The site on this target, subunit IIA of a Paenibacillus PTS lactose/cellobiose transporter, posed a problem of mixed chemistry. Its helices place aliphatic and aromatic side chains among acidic, basic and hydroxyl groups, so a binder must cover greasy surface without stranding polar atoms away from water. All structures and binding outcomes here were computed, and none was measured.

Target sequence: MRENELEENELEENELVAVAMEIILHAGNARKLIDEAFQYAKSGDFTTPKIKMEEANAEIVEAHRAQTKLIQEEARGITHEPSLLFNHAQDTLMIVSSEMQTTKRLIEVLESLM

Starting minibinder, 64 residues: MSRRERARRILRRLLIQEIRDQREHIRRYFGAPSARSGSPRYEYNRAQAERYLRNLEELLELVQ

Predicted structure:
């Protein structure tokens, strides 16, 4: 294998890992914000959770942007090898998005009890 | 049934379902050996998943 081809393959693998890490970081940040929203709601503050949930949504949007970059690269013929890390990142993003929607409902119902 | 009683029932049902789903997620992604185990991002996301589950469990205790 020529040195240039090996370097290009390493760069493509590093890009997939970098995108997966970006998704995982943003998903984790969203989860932290969701936790903060829960804590404020449990203490009887139903204004601050709305702000925290907006911030969590922004983190999820950033994770989706990172994922979209790879989809656009595949459409241009740039291919990436599958990885357990990237699959985990995608699944994590889907689950955190569901956690956000469920938490919104839980906080709304909790507010109605108080 | 009062509005308060209905809301409490809805909350309990949502919590039970979400707790079941979250336990399965944790088992699926953090319950077996993984080449990614021990990395800072893996542990960060594991900790956050467990915190979400604990928040749900605590809330269910409050509304039972």
């Amino acid at each position: 294998m020529r040195e240039n081809e090996l370097e290009e393959n390493e760069l493509e693998e590093n890009e997939l890992v970098a995108v997966a890490m970006e998704i995982i970081l943003h998903a984790g940040n969203a989860r932290k914000l969701i936790d903060e929203a829960f804590q404020y709601a449990k203490s009887g503050d139903f204004t601050t959770p709305k702000i925290k949930m907006e911030e969590a949504n922004a983190e999820i949007v950033e994770a989706h942007r990172a994922q979209t970059k790879l989809i656009q690269e595949e459409a241009r013929g740039i291919t990436h090898e599958p990885s357990l890390l990237f699959n985990h990142a995608q699944d994590t993003l889907m689950i955190v998005s569901s956690e956000m929607q469920t938490t919104k409902r839980l906080i709304e119902v909790l507010e109605s009890l108080m | 049934m009062s509005r308060r009683e209905r809301a409490r029932r809805i909350l309990r049902r949502l919590l039970i379902q979400e707790i079941r789903d979250q336990r399965e997620h944790i088992r699926r992604y953090f319950g077996a050996p993984s080449a990614r185990s021990g990395s800072p991002r893996y542990e960060y996301n594991r900790a956050q998943a467990e915190r979400y589950l604990r928040n749900l469990e605590e809330l269910l205790e409050l509304v039972q």

The starting design had no reliably predicted placement on the target. It served as the first baseline, the best design so far, against which changes were judged. Residues belong to the binder unless marked as the target's.

## Design 1: E18H+L56I

E18H+L56I was less likely to bind, by the model. Neither it nor the start had a dependable pose, so contacts could not explain the effect of these changes in helices 1 and 2. Both were dropped.

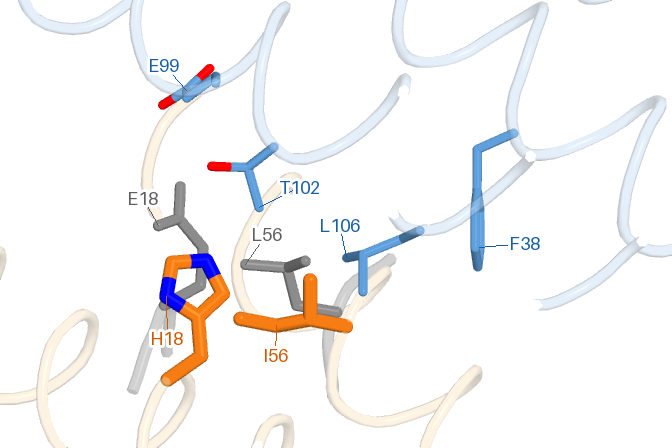
E18H+L56I near target F38, E99, T102 and L106, with old side chains gray, new ones orange and target residues blue. In every panel, a dashed line is a polar contact in that particular model; the text follows the consensus of the predictions, so the two can differ.

## Design 2: Y29F+L56Q

Y29F+L56Q was predicted to diminish binding. Helix 1 lost a hydroxyl and helix 2 gained a polar amide, but placement remained uncertain, leaving no contacts to interpret. The start remained the baseline.

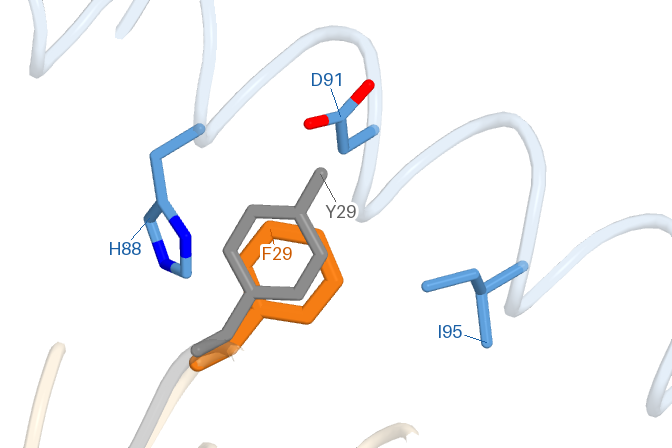
Y29F near target H88, D91 and I95.

## Design 3: A7I+E18A

With A7I+E18A, the modelled interface improved. A credible pose emerged in which I7, on helix 1, rested against target S112 and L113, while A18 grazed target T102. Added hydrophobic surface or removal of a bulky acid could have been responsible. The pair became the baseline.

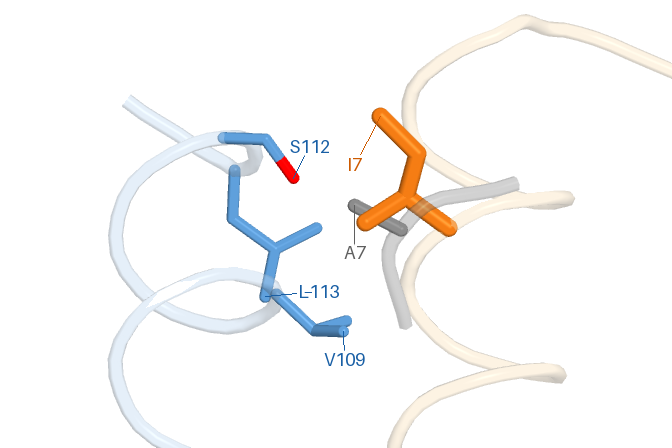
A7I near target V109, S112 and L113, with the old binder laid onto the new pose.

## Design 4: R3H+L59F

R3H+L59F left predicted binding about the same. On helix 2, L59 had contacted target F38, and F59 also reached target A41, K42 and L110. R8 settled against target L113, but position 3 lost its faint touch on target S112, and R41 left target L85. Gains and losses may have cancelled, and neither change was kept.

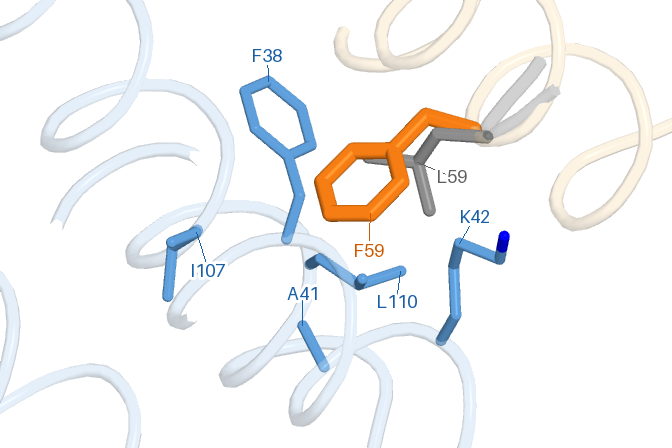
L59F among target F38, A41, K42 and L110.

## Design 5: R51E

R51E was predicted to destabilize the complex severely. R51 on helix 2 had formed a salt bridge with target D35, and the variant had no reliable pose. Facing one carboxylate with another probably turned attraction into repulsion, so arginine stayed.

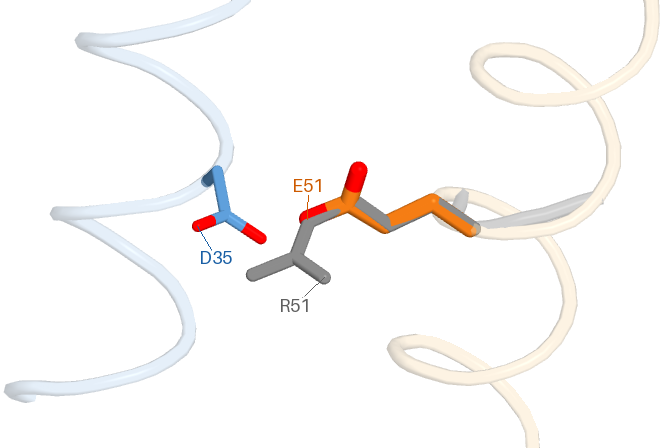
R51E beside target D35, with the variant laid onto the earlier pose.

## Design 6: E58R

E58R was expected to reduce affinity sharply. Farther along helix 2, E58 had made a salt bridge with target K42. Arginine presumably set two positive charges against each other, and the binder's placement became uncertain. Glutamate was retained.

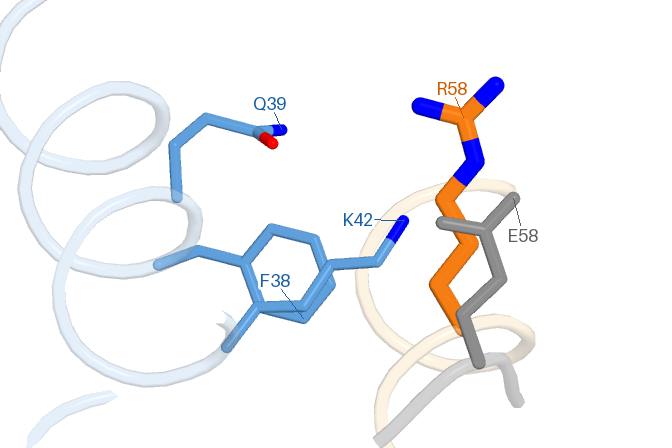
E58R near target F38, Q39 and K42.

## Design 7: H25F+Y52M

The modelled interface deteriorated badly with H25F+Y52M, which was discarded. H25 had lain against target I95. Y52, on helix 2, had contacted target I34, F38 and E99, hydrogen-bonding to the target's E99 backbone and T103. Methionine lacks both ring and hydroxyl, which could explain why no clear pose survived, although H25F may have contributed.

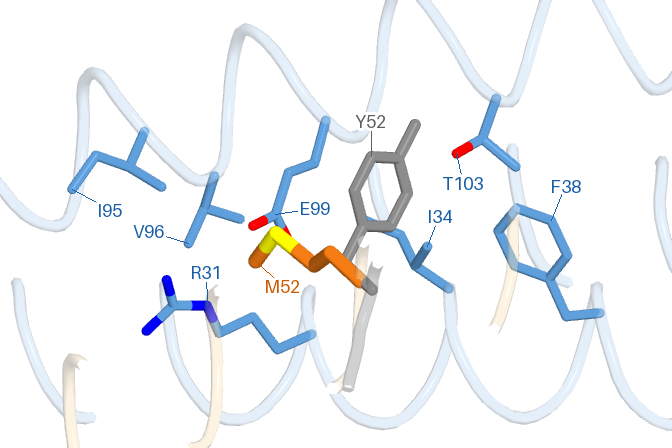
Y52M near target I34, F38, E99 and T103, with the variant laid onto the earlier pose.

## Design 8: R8N

R8N made the binder far less likely to bind, by the model, and was rejected. R8 on helix 1 had only brushed target L113, yet the variant could not be placed with confidence. That slight contact did not explain the loss.

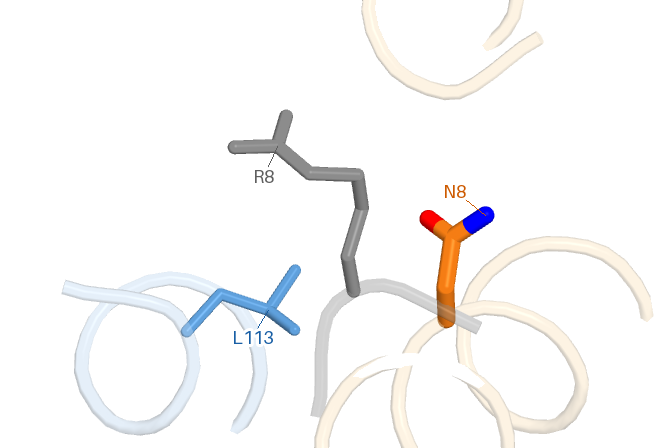
R8N beside target L113.

## Design 9: L56I

L56I alone was predicted to diminish binding greatly. L56 had leaned on target F38, whereas I56 left the pose unresolved. Isoleucine is similarly hydrophobic but branches closer to the backbone, suggesting that shape mattered here. Leucine stayed.

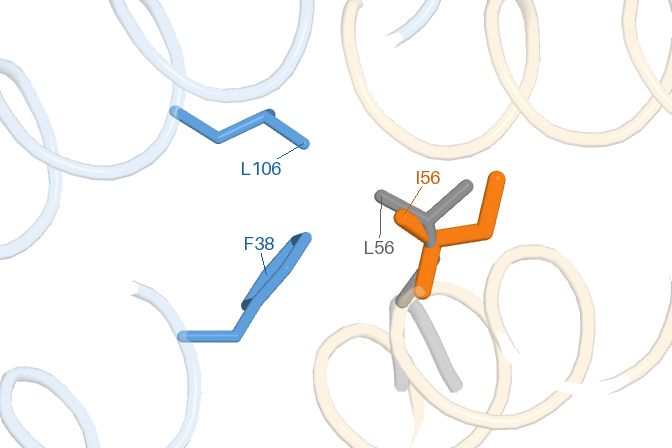
L56I near target F38 and L106.

## Design 10: Y29F+N55L

Y29F+N55L was expected to reduce affinity substantially. Y29 had only skimmed target D91, while N55 on helix 2 had hydrogen-bonded to target D35 and Q39 and contacted target F38. Leucine cannot supply those bonds, a plausible reason the pose became unreliable, though its effect was not isolated. Neither change was kept.

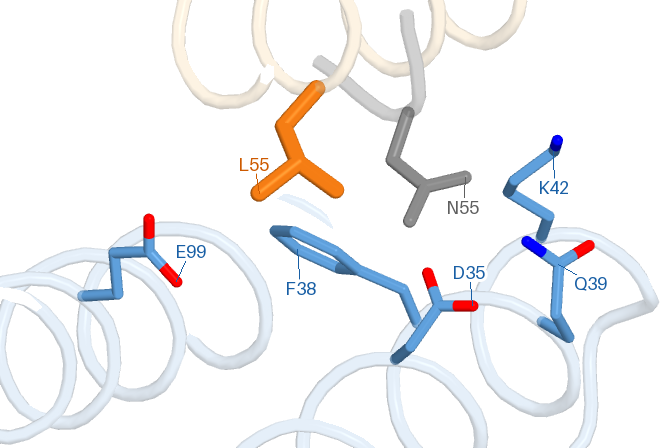
N55L near target D35, F38 and Q39.

## Design 11: R41L

R41L was predicted to boost binding greatly. Early in helix 2, R41 had lain against target L85 and H88; leucine kept target H88 and reached target I24 instead. A compact, uncharged side chain probably suited this largely nonpolar patch better. Elsewhere, Q22 gained a hydrogen bond to target E99, Y52 gained one to the target's T103 backbone, and F30 met target I95. This became the baseline.

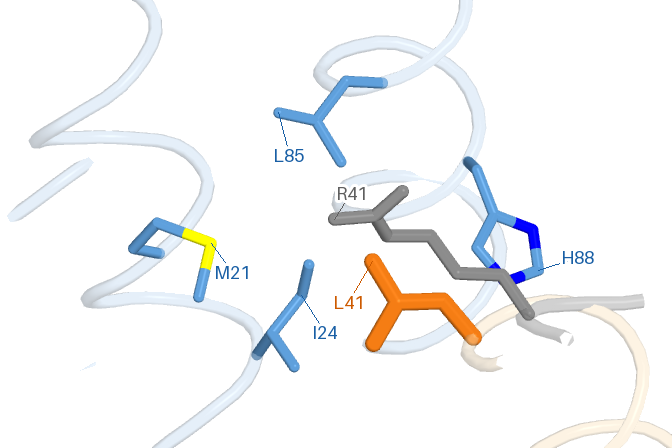
R41L among target M21, I24, L85 and H88.

## Design 12: H25Y+Y52H

H25Y+Y52H was predicted to destabilize the complex strongly, and was dropped. H25 had made only glancing contact with target S98, while Y52 had engaged target F38, E99 and T103. No trustworthy pose remained. Histidine may be too short to reproduce tyrosine's hydrogen bonds, but again position 25 changed too.

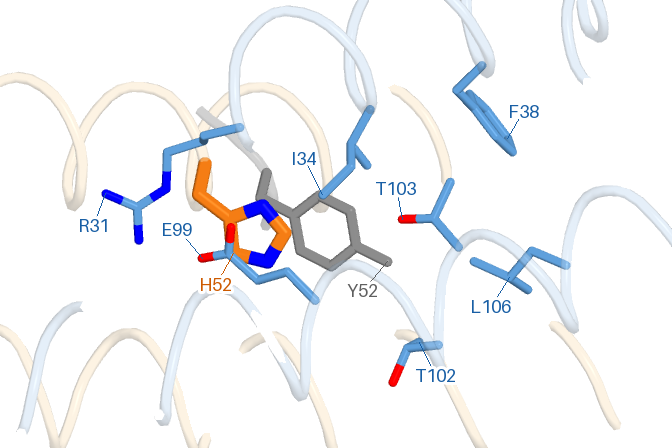
Y52H near target F38, E99 and T103.

## Design 13: L11F

Under L11F, the modelled interface deteriorated markedly. L11 on helix 1 had contacted target V109 and L110, and phenylalanine added target L106 and L113. However, I7 lost target S112, and the hydrogen bonds from Q22 to target E99 and from Y52 to the target's T103 backbone disappeared. The larger ring may have wedged the binder out of position. Leucine was retained.

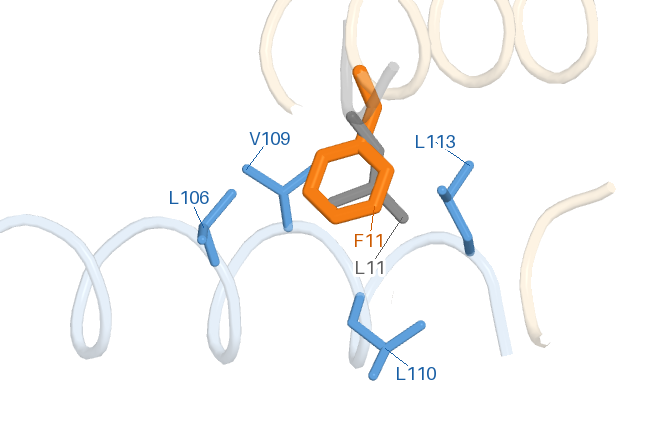
L11F among target L106, V109, L110 and L113.

## Design 14: L11E+H25F

By the model, L11E+H25F was much less likely to bind. The variant had no settled pose and was discarded. A carboxylate would be costly to bury where L11 had met target V109 and L110, although a contribution from H25F, near target S98, could not be excluded.

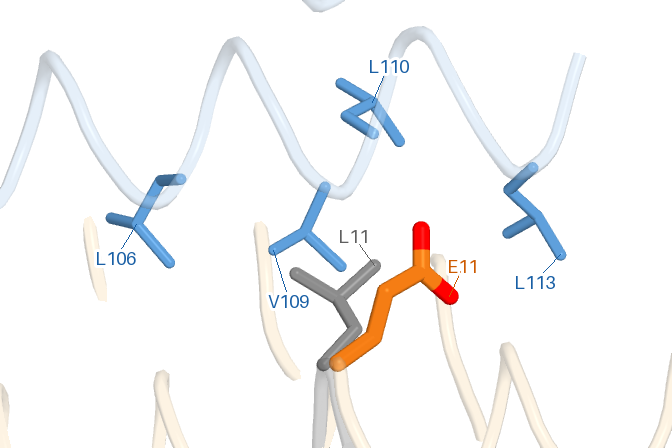
L11E near target V109 and L110, with the variant laid onto the earlier pose.

## Design 15: R8Q+A49T

R8Q+A49T was expected to enhance affinity. Q8 nestled against target L113, which arginine had only brushed. On helix 2, A49 had scarcely reached target R31 and E99, whereas threonine, with its hydroxyl, hydrogen-bonded to target R31. F30 lost contact with target I95. Either change could have supplied the gain, and both entered the baseline.

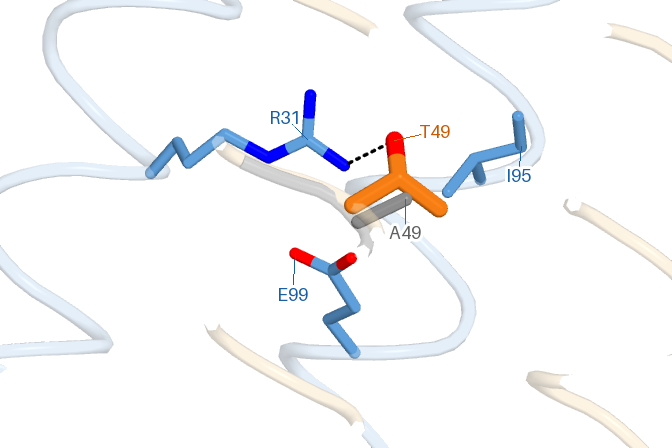
A49T near target R31, I95 and E99.

## Design 16: A18T

A18T was predicted to diminish binding steeply. Threonine pressed against target T102, which alanine had just grazed. N45, Y52 and L62 gained contacts with target R31, I34 and K42, respectively, while Q8, H25 and Y29 lost theirs with target L113, I95 and M94. Extra bulk at a close approach probably shifted the binder. Alanine stayed.

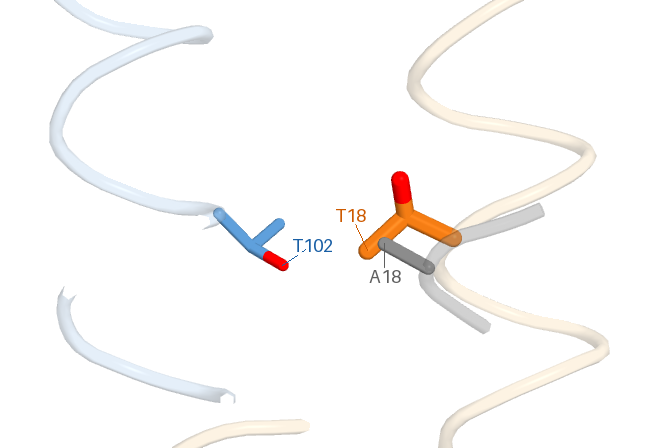
A18T beside target T102.

## Design 17: F30Y

F30Y made little difference to expected affinity. Both rings, at the end of helix 1, lay against target H88, although L41 lost its contact with that residue. The added hydroxyl found no hydrogen-bond partner on the target, and the baseline stood.

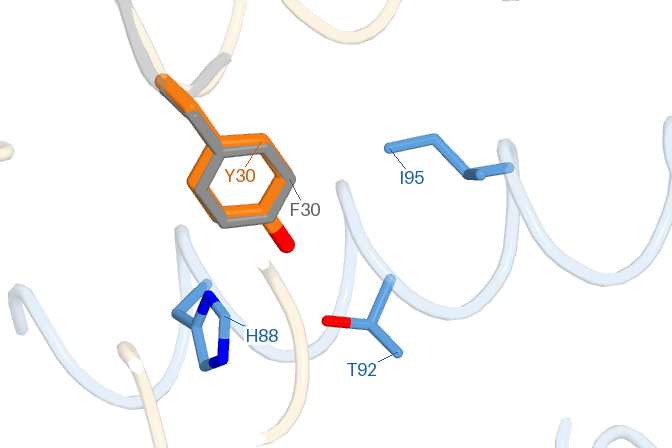
F30Y near target H88, T92 and I95.

## Design 18: L56M+L62Y

With L56M+L62Y, the predicted stability of the complex was essentially unchanged. Flexible M56 kept target F38 and added target L106, while Y62, near the end of helix 2, gave up a marginal contact with target K42. R3 lost its hydrogen bond to the target's S112 backbone, and L41 and Y52 parted from target H88 and F38, respectively. Neither change was adopted.

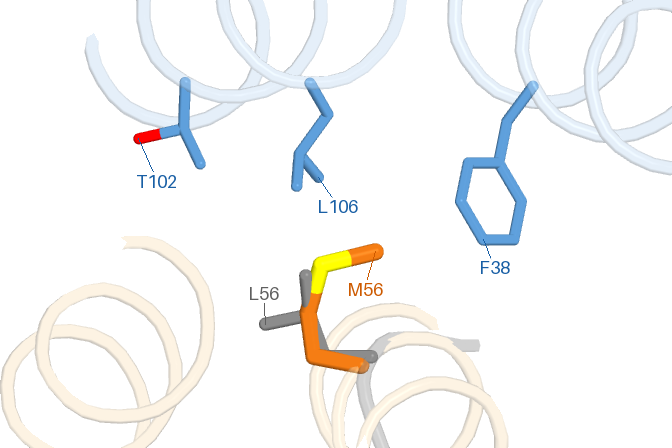
L56M near target F38, T102 and L106.

## The resulting binder

The best design carried A7I+R8Q+E18A+R41L+A49T. By the model, it was far more likely to bind than the start, and its interface was predicted with confidence.

Final sequence: MSRRERIQRILRRLLIQAIRDQREHIRRYFGAPSARSGSPLYEYNRAQTERYLRNLEELLELVQ

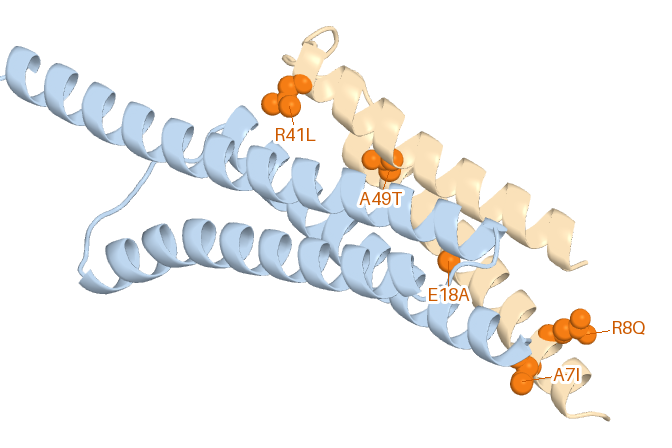
The whole final complex, with the target pale blue, the binder pale orange and side chains that differ from the start as orange spheres.

## What this target wants

The predictions favored aliphatic side chains on helix 1, with I7, I10, L11, L14 and L15 covering target L106, V109, L110 and L113, and a small alanine at 18 opposite target T102. At the other end, leucine at 41, against target I24 and H88, gave the clearest gain from a single change.

Along helix 2, they favored complementary charges, R51 for target D35 and E58 for target K42, with L56 and L59 against target F38. Y52, N55 and T49 supplied hydrogen bonds across the site's polar middle, although each was changed only in company.

The predictions argued against reversing either salt bridge, adding bulk at 11 or 18, and placing isoleucine at 56 or asparagine at 8. Less certainly, they disfavored an acid at 11 and replacing H25, Y52 or N55. Extra contact at one position did not improve predicted binding when it came with several losses elsewhere.